Researcher: The target is a probable nicotinate-nucleotide adenylyltransferase from Candidatus Yanofskybacteria: MNKQIALYGGTFSPPHLGHASVIEALLRLFPCDEVWVMPSADRHDKTVTASGEHRVKMLEIMIAELFLKPKMPILISDFELRLSKPTVTYETLKLLKEKYPNHDFHFVIGLENLGVIETRWINGKKLFREADFIAIKNPLVPLPNKLPPHITIIDDVVWSDISSTFIRKLIAQGYSGLPYLTKGVAEYIKDIINSNFKK

The starting antibody Fv, numbered sequentially along each chain, is: VH: QVQLQQSGPELVRPGASVKISCKASGYSSTRINMNWVKQRPGQGLEWIGWIATGNGIIKYNEKFKGKATLTVDKSSSTAFMQLSSLTSEDSAVYFCATRKAGALAYWGQGTTVTVSS VL: DIVMTQAAFSNPVTLGTSASISCRSSKSAFDYGGDKYYYWYLQRPGQSPQLLIYRASLRASGVPDRFSGSGSGTDFALRISRVEAEDVGVYYCGQVENYLYTFGTGTKLELK

Structure prediction before any mutation:
Amino acid sequence: MNKQIALYGGTFSPPHLGHASVIEALLRLFPCDEVWVMPSADRHDKTVTASGEHRVKMLEIMIAELFLKPKMPILISDFELRLSKPTVTYETLKLLKEKYPNHDFHFVIGLENLGVIETRWINGKKLFREADFIAIKNPLVPLPNKLPPHITIIDDVVWSDISSTFIRKLIAQGYSGLPYLTKGVAEYIKDIINSNFKK
Amino acid sequence: QVQLQQSGPELVRPGASVKISCKASGYSSTRINMNWVKQRPGQGLEWIGWIATGNGIIKYNEKFKGKATLTVDKSSSTAFMQLSSLTSEDSAVYFCATRKAGALAYWGQGTTVTVSS
Amino acid sequence: DIVMTQAAFSNPVTLGTSASISCRSSKSAFDYGGDKYYYWYLQRPGQSPQLLIYRASLRASGVPDRFSGSGSGTDFALRISRVEAEDVGVYYCGQVENYLYTFGTGTKLELK
Repeated sequence: MNKQIALYGGTFSPPHLGHASVIEALLRLFPCDEVWVMPSADRHDKTVTASGEHRVKMLEIMIAELFLKPKMPILISDFELRLSKPTVTYETLKLLKEKYPNHDFHFVIGLENLGVIETRWINGKKLFREADFIAIKNPLVPLPNKLPPHITIIDDVVWSDISSTFIRKLIAQGYSGLPYLTKGVAEYIKDIINSNFKK
Repeated sequence: QVQLQQSGPELVRPGASVKISCKASGYSSTRINMNWVKQRPGQGLEWIGWIATGNGIIKYNEKFKGKATLTVDKSSSTAFMQLSSLTSEDSAVYFCATRKAGALAYWGQGTTVTVSS
Repeated sequence: DIVMTQAAFSNPVTLGTSASISCRSSKSAFDYGGDKYYYWYLQRPGQSPQLLIYRASLRASGVPDRFSGSGSGTDFALRISRVEAEDVGVYYCGQVENYLYTFGTGTKLELK
């Protein structure tokens, strides 16, 4: 049997307690071999997101603070960051299958994305046909009456509307990002900002 | 390649119970998602049910509720099916199968259960 | 309850010719996003079932392109162009709805 991986992709700029809540729900409600937290590739056209190196460090800090003895390993994967250019999810799936032929990946998505993968994601129809998904329920999105068999619903999750975009706005206005960040992540962001102003 | 290994043939008496097993070769995953299928001699395929590890999600074909009981043992990465109150109608080959992208993509070799007096 | 009906036997076929296997369901196939959750399996003599077609028309990995699936609503077909000796066996259609699977009655393909 292949190793079963819950793959939680995202920008994580910054990682916050909403992301932590999804990780907690995966550990409790989707027992598998490993949880991979995979930051997306750096964006050359965006000055408002931290570099991949900073995002990995913030994830390390948050995970160390919040998940002391997880039921299964939580790994931070730099797979997309190591690619020469950004990839869409379908391309990432194909490259992951080539590098990890003995792994089965279950893609974590918000329930709000389930209805738009096939029509709005690049190669989304192929992705939907070839992958397995973990859909995280939120109370603002109705559950479809009938679901395809490759969708696993995680419904007992502490849902939040915390977003990295909102937190970045608060930080730009001079606020710490607390309580939506862990203390360590907030301090790390403060250090990045101070370092940039010295230059 | 995924290979599912099922327990060996069973010869059992009417009214007894039998428990058969299914385990993937290679890596012993803590996540098991297993379907069970019945095939009587010379007959077609009949879906019994499905079990996944974790929150104990189990789905049964209504025809097999009370007849079949699906379980998993995470420590051994093994799926089980118990058949109770056996009759000659239960004599069949029983397959396990795993899902991939929602399809029953990988099948075990089958376990023959023979109910005879 | 969903019933999927197939003829028990196809007419025997000559090697290299085409065959078609039909399946009729008592209910329209589950459709999500334009994909129909309909399947085809082959069981060769003495073997376990093998997935051939998923989502009504998509070939599973390693399945030759002489196998094709089609259909909509309640009527589905598997077409085999250029039948080979290894294609002998019983073909089952299948479906899934609400995580509940159903198989067709099976159609035996034989060579002349």

Modeller: All structures here, and all effects on binding, are computed rather than measured.

Researcher: The first design combines heavy N55L and light Y37F. Heavy Asn55 only grazes target Leu29, while light Tyr37 rests on target Pro148, Pro149 and His150. What happens?

Modeller: The pair is predicted to be beneficial and gives us the working design. Heavy Leu55 packs against target Leu29, Pro31 and Thr152, and light Phe37 keeps the tyrosine's partners. Contacts around target Met1 also rearrange. Leucine probably suits that largely nonpolar patch better than an amide does, though neither substitution is tested alone.

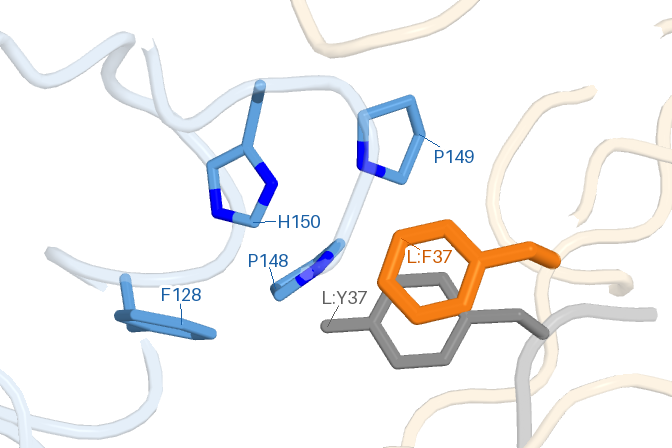
Light Y37F, with the old side chain gray and the new one orange, beside target Phe128, Pro148, Pro149 and His150 in blue. Dashes in these pictures mark polar contacts in a single prediction; some don't hold up in repeat predictions, and the text doesn't count them.

Researcher: What about heavy S29R and R99M? The serine lightly touches target Asp33, and the arginine brushes target Pro149.

Modeller: They are predicted to be strongly deleterious, so the working design stands. No reliable pose emerges, and such faint original contacts do not explain the drop.

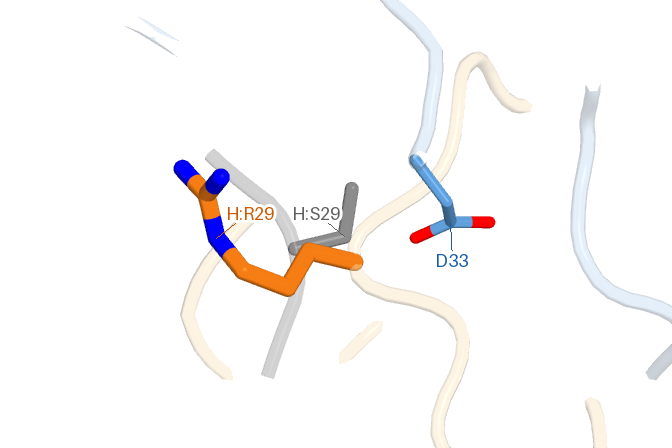
Heavy S29R beside target Asp33.

Researcher: Next are heavy R31H and light Y39F. Heavy Arg31 lies against target Pro31 and Met72, and light Tyr39 just reaches target Pro149.

Modeller: This design is predicted to be neutral and is not carried forward. Heavy His31 hydrogen-bonds to the backbone of target Leu27 and Arg28 and packs against Arg28, Phe30 and Pro31. Light Phe39 has no lasting contact. Histidine's ability to both pack and donate hydrogen bonds may let it stand in for arginine.

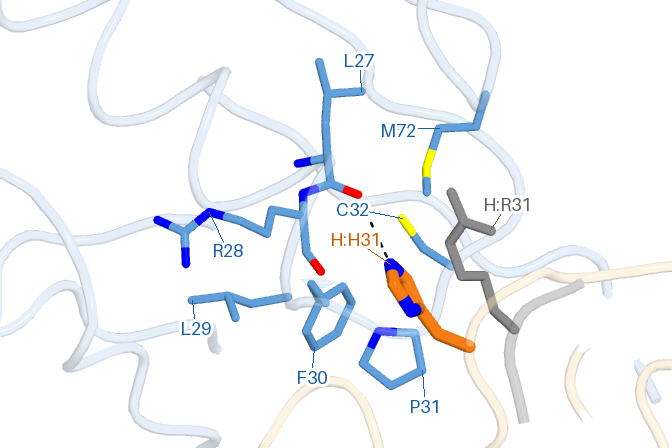
Heavy R31H with target Leu27 through Cys32 and Met72.

Researcher: How does heavy G54Y fare with light D35I? The glycine skims target Arg28 and Leu29. The aspartate forms a salt bridge with target Arg129 but also sits near the target's negative Glu118.

Modeller: The combination is predicted to be very harmful and is dropped. Its placement is uncertain, but isoleucine cannot keep the salt bridge, and a tyrosine may not fit where glycine sits.

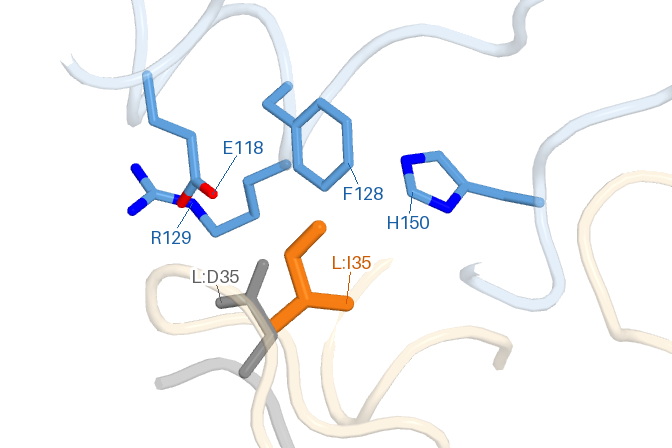
Light D35I among target Glu118, Phe128, Arg129 and His150.

Researcher: Take heavy R31T with light N98H. The arginine contacts target Pro31 and Met72, and the asparagine leans on target Lys146.

Modeller: We keep the working design, because these are predicted to be highly deleterious. There is no dependable pose. Threonine may lack the reach of arginine or histidine, though the light substitution could equally be responsible.

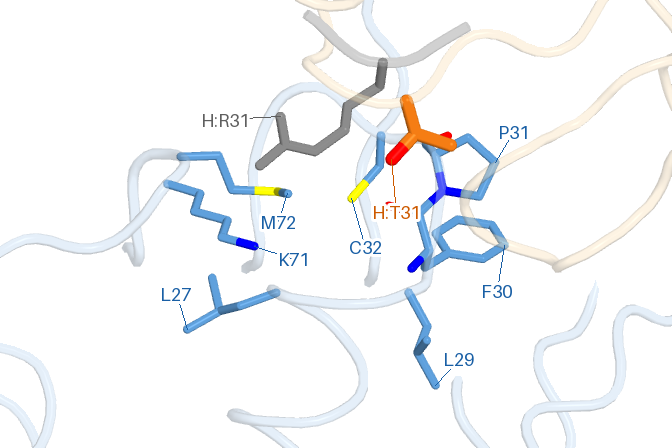
Heavy R31T, overlaid on the working design's pose, near target Leu27, Phe30, Pro31 and Met72.

Researcher: In heavy CDR3, Thr98 packs against target Met1, and Lys100 forms a salt bridge with target Asp104. What do heavy T98S and K100I do?

Modeller: They are predicted to be harmful and are not kept. Heavy Ser98 hardly reaches target Met1, and heavy Ile100 meets target Gln4 instead of Asp104. Hydrogen bonds from heavy Ala101 to target Asp132 and heavy Tyr106 to target Asp104 also disappear. The loop gains other contacts, but apparently too little to replace its polar anchors.

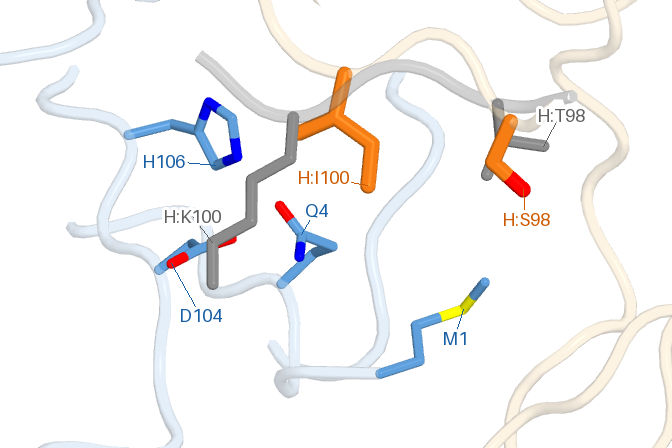
Heavy K100I and T98S, with the old binder overlaid on the new pose, near target Met1, Gln4, Asp104 and His106.

Researcher: And heavy G54D with light R55G? The glycine is at the edge of target Arg28 and Leu29. The arginine lies against target Arg129 and His150, hydrogen-bonding to the latter.

Modeller: That design is predicted to be severely deleterious and is set aside. Its structure is unsettled. Glycine leaves no side chain to hold target His150, and the new aspartate may be awkward beside the target's nonpolar Leu29.

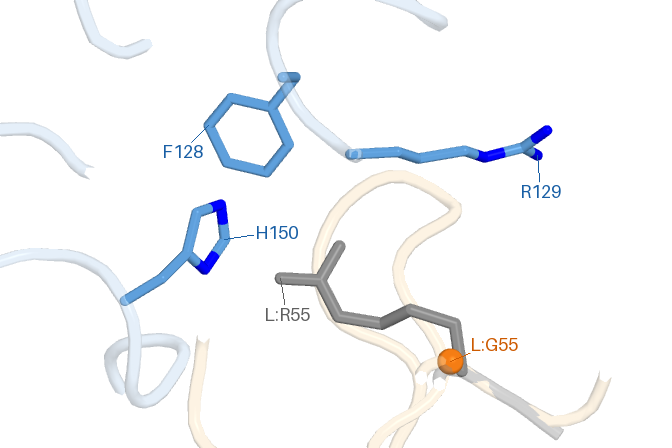
Light R55G, overlaid on the working design's pose, with target Phe128, Arg129 and His150.

Researcher: Heavy T98V and Y106F each remove a hydroxyl. Both original residues touch target Met1, and the tyrosine also hydrogen-bonds to target Asn2 and Asp104.

Modeller: The change is predicted to be deleterious, so both hydroxyls stay. Heavy Val98 and Phe106 still pack against target Met1, but the tyrosine's hydrogen bonds are gone. That loss is a plausible cause, despite a new bond from light Arg55 to the backbone of target Phe128.

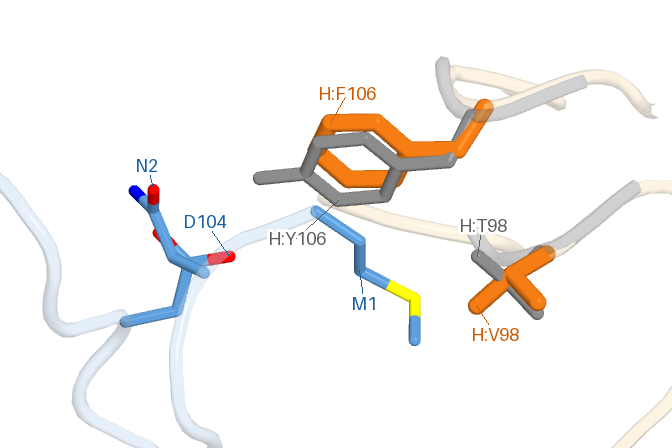
Heavy Y106F and T98V with target Met1, Asn2 and Asp104.

Researcher: What follows from heavy Y27W and G102P? The tyrosine rests on target Lys3, and the glycine grazes target Asp132, Pro149 and His150.

Modeller: Together they are predicted to be very harmful, and neither is adopted. With no trustworthy pose, I can only suggest that tryptophan is too bulky or that proline distorts heavy CDR3.

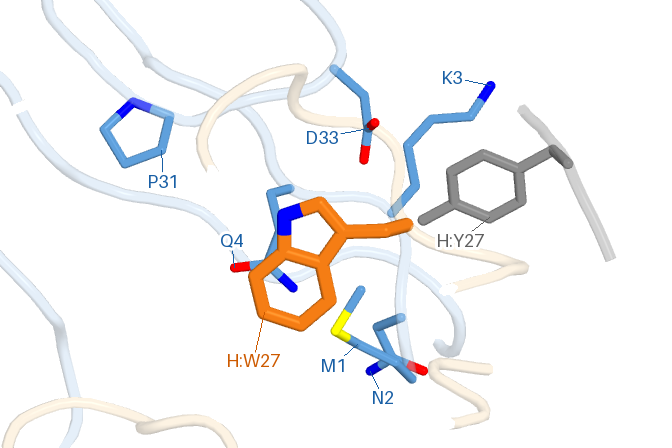
Heavy Y27W, overlaid on the working design's pose, near target Met1 through Gln4, Pro31 and Asp33.

Researcher: Consider heavy Y27S and S28T. The tyrosine again starts against target Lys3, while heavy Ser28 has no consistent partner.

Modeller: These are predicted to be helpful, and both join the working design. Heavy Ser27 hydrogen-bonds to target Asp33, which heavy Thr28 lightly touches. A small hydroxyl side chain may suit that carboxylate better than a large ring does, although the two substitutions cannot be separated.

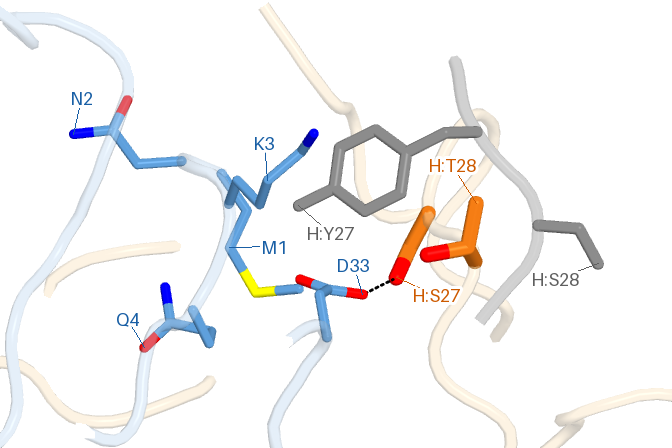
Heavy Y27S and S28T with target Met1 through Gln4 and Asp33.

Researcher: Now heavy S29R comes with light E97R. The serine at this point bonds to the backbone of target Cys32 and touches Asp33. The glutamate has a salt bridge to target Lys146.

Modeller: The pair is predicted to be strongly deleterious and is discarded. Heavy Arg29 gains a salt bridge with target Asp33, but light Arg97 puts a positive charge beside target Lys146. Turning attraction into repulsion probably hurts. Heavy Arg29 may contribute too, since both designs containing it fare poorly.

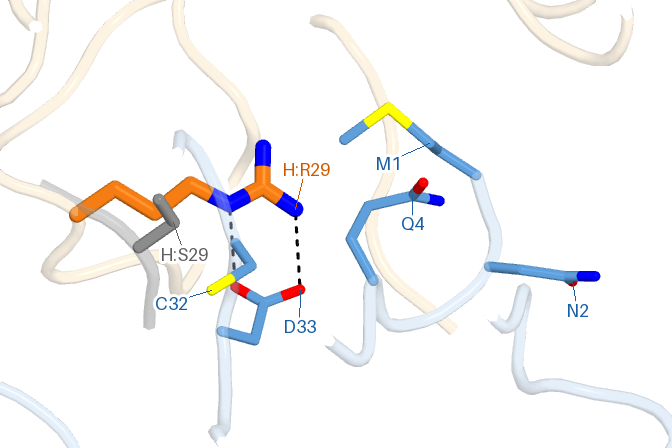
Heavy S29R near target Met1, Asn2, Gln4, Cys32 and Asp33.

Researcher: What of heavy T98V with light F30L? The threonine contacts target Met1, and the phenylalanine spans target Lys146, Leu147 and Pro148.

Modeller: This is predicted to be highly harmful, leaving the working design unchanged. The complex cannot be modelled with confidence. Leucine may cover that target loop less well than a flat ring, but heavy Val98 is also a suspect.

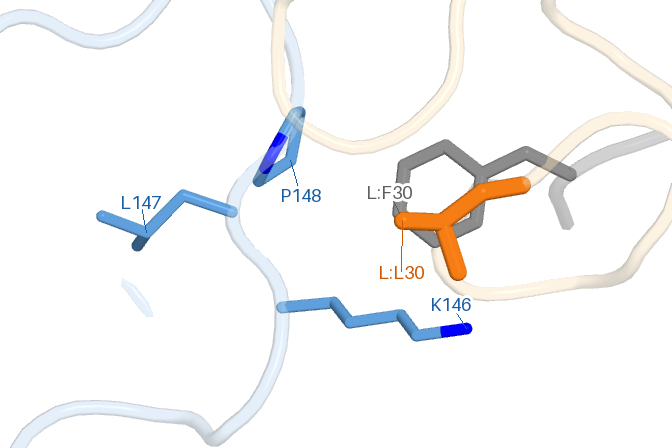
Light F30L, overlaid on the working design's pose, with target Lys146, Leu147 and Pro148.

Researcher: Suppose heavy K100R accompanies light F30E. The lysine pairs with target Asp104, and the phenylalanine covers that same target loop.

Modeller: They are predicted to be severely deleterious and are left out. No clear pose is available. Glutamate gives up the aromatic surface, which any attraction to target Lys146 may not repay. Arginine keeps the lysine's charge but perhaps not its fit.

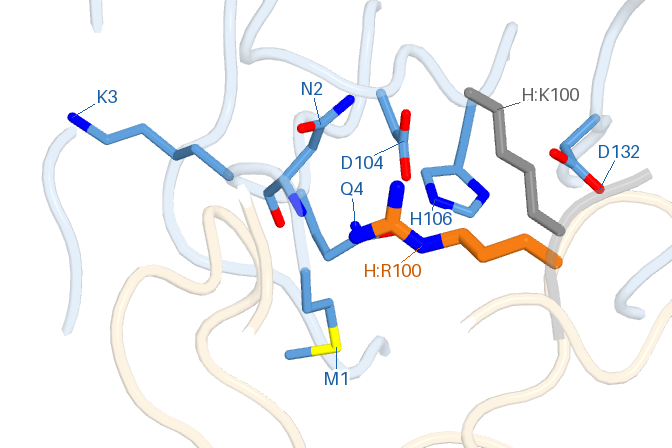
Heavy K100R, overlaid on the working design's pose, near target Gln4, Asp104, His106 and Asp132.

Researcher: How about light Y32L and D35N? The tyrosine packs against target Phe128 and Pro148, while the aspartate pairs with target Arg129 near Glu118.

Modeller: The design is predicted to be very harmful and goes no further. Light Leu32 keeps only target Pro148. Light Asn35 hydrogen-bonds to target Glu118 and touches Phe128, but the salt bridge is lost. Relieving the repulsion seems not to make up for losing both the ring and the charge pair.

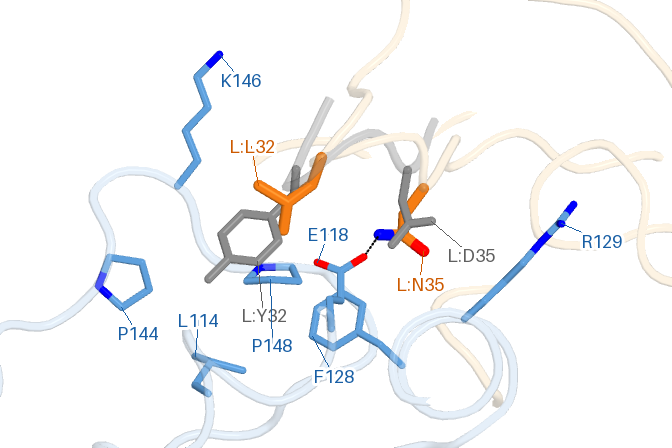
Light Y32L and D35N with target Glu118, Phe128, Arg129 and Pro148.

Researcher: Then come heavy R31K and A101L. The arginine now bonds to the backbone of target Leu27 and Arg28 and contacts Arg28, Phe30 and Pro31. The alanine's backbone bonds to target Asp132.

Modeller: Both enter the working design, as the pair is predicted to be beneficial. Heavy Lys31 keeps the packing and the bond to target Leu27, loses the bond to Arg28 and adds contact with Leu29. Heavy Leu101 retains its backbone bond while reaching target Glu130 and Ala131. Light Tyr54 gains a bond to the backbone of target Arg129, which light Arg55 stops touching. Broader packing may explain the gain, with either substitution contributing.

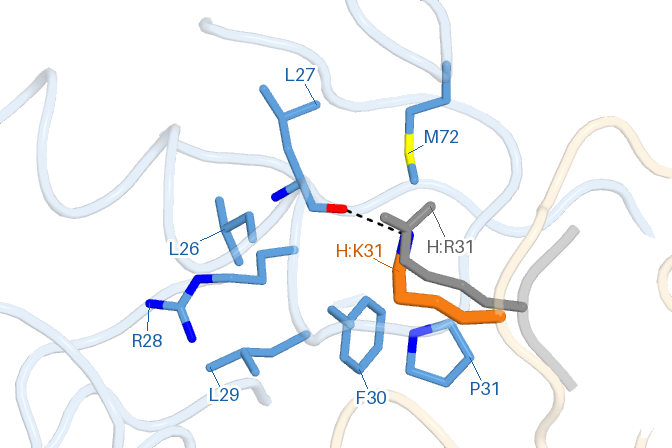
Heavy R31K beside target Leu26 through Pro31 and Met72.

Researcher: What happens with heavy G54V and L55W? The glycine brushes target Arg28 and Leu29, and the leucine sits on target Leu29, Pro31 and Thr152.

Modeller: They are predicted to be strongly harmful and are not retained. Heavy Val54 packs against target Leu29, while heavy Trp55 keeps only target Pro31 and Thr152. Heavy Thr98 also loses target Met1. The extra bulk may shift the binder, or the loop may need glycine's flexibility, which would fit all three replacements tried there.

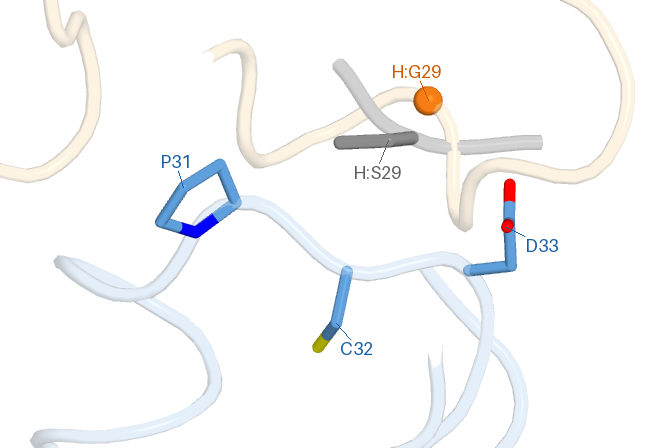
Heavy L55W and G54V.

Researcher: I also have heavy S29G with G102K, which belongs just before that design and starts from the same working design. The serine contacts target Cys32 and hydrogen-bonds with both it and Asp33. The glycine skims target Asp132, Pro149 and His150.

Modeller: That pair is predicted to be highly deleterious and is rejected. Its pose is unreliable. Glycine may loosen heavy CDR1, while lysine may crowd heavy CDR3.

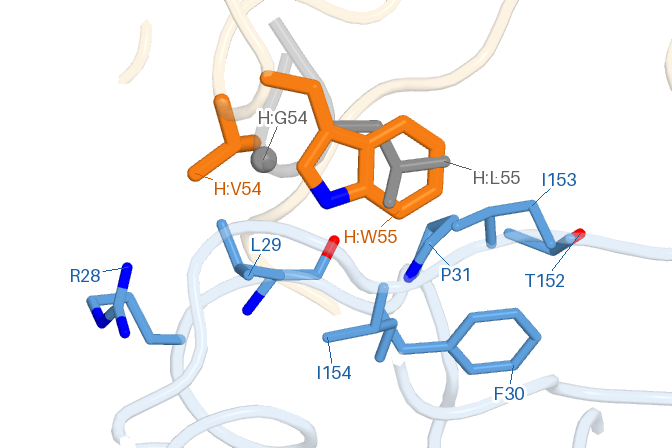
Heavy L55W and G54V near target Leu29, Pro31 and Thr152.

Researcher: Which design comes out best overall?

Modeller: It carries heavy Y27S, S28T, R31K, N55L and A101L with light Y37F. It is predicted to be far better than the start, and its interface is modelled with confidence. Its sequence is: VH: QVQLQQSGPELVRPGASVKISCKASGSTSTKINMNWVKQRPGQGLEWIGWIATGLGIIKYNEKFKGKATLTVDKSSSTAFMQLSSLTSEDSAVYFCATRKLGALAYWGQGTTVTVSS VL: DIVMTQAAFSNPVTLGTSASISCRSSKSAFDYGGDKFYYWYLQRPGQSPQLLIYRASLRASGVPDRFSGSGSGTDFALRISRVEAEDVGVYYCGQVENYLYTFGTGTKLELK

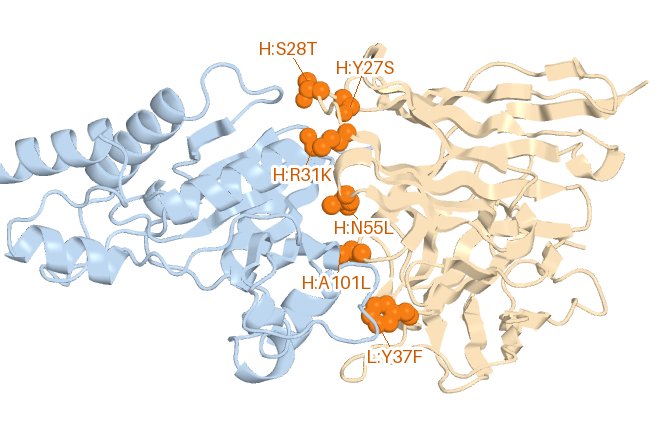
The whole final complex, with the target pale blue, the binder pale orange and side chains that differ from the start as orange spheres.

Researcher: So what does this target want from a binder?

Modeller: The predictions favor small hydroxyl residues at heavy 27 to 29, beside target Cys32 and Asp33, and a hydrogen-bond donor with enough reach at heavy 31. They favor leucine at heavy 55, against target Leu29 and Pro31, and at heavy 101, against target Glu130 and Ala131. Aromatic rings at light 30, 32 and 37 cover the surface around target Pro148.

The favored polar anchors are heavy Lys100 and Tyr106 with target Asp104, light Asp35 with target Arg129, light Glu97 with target Lys146, and light Arg55 with target His150. The predictions argue against disturbing those anchors, removing the rings at light 30 and 32, or replacing heavy Ser29, Gly54, Thr98 or Gly102. Because every substitution comes paired with another, each preference for a single position remains an inference.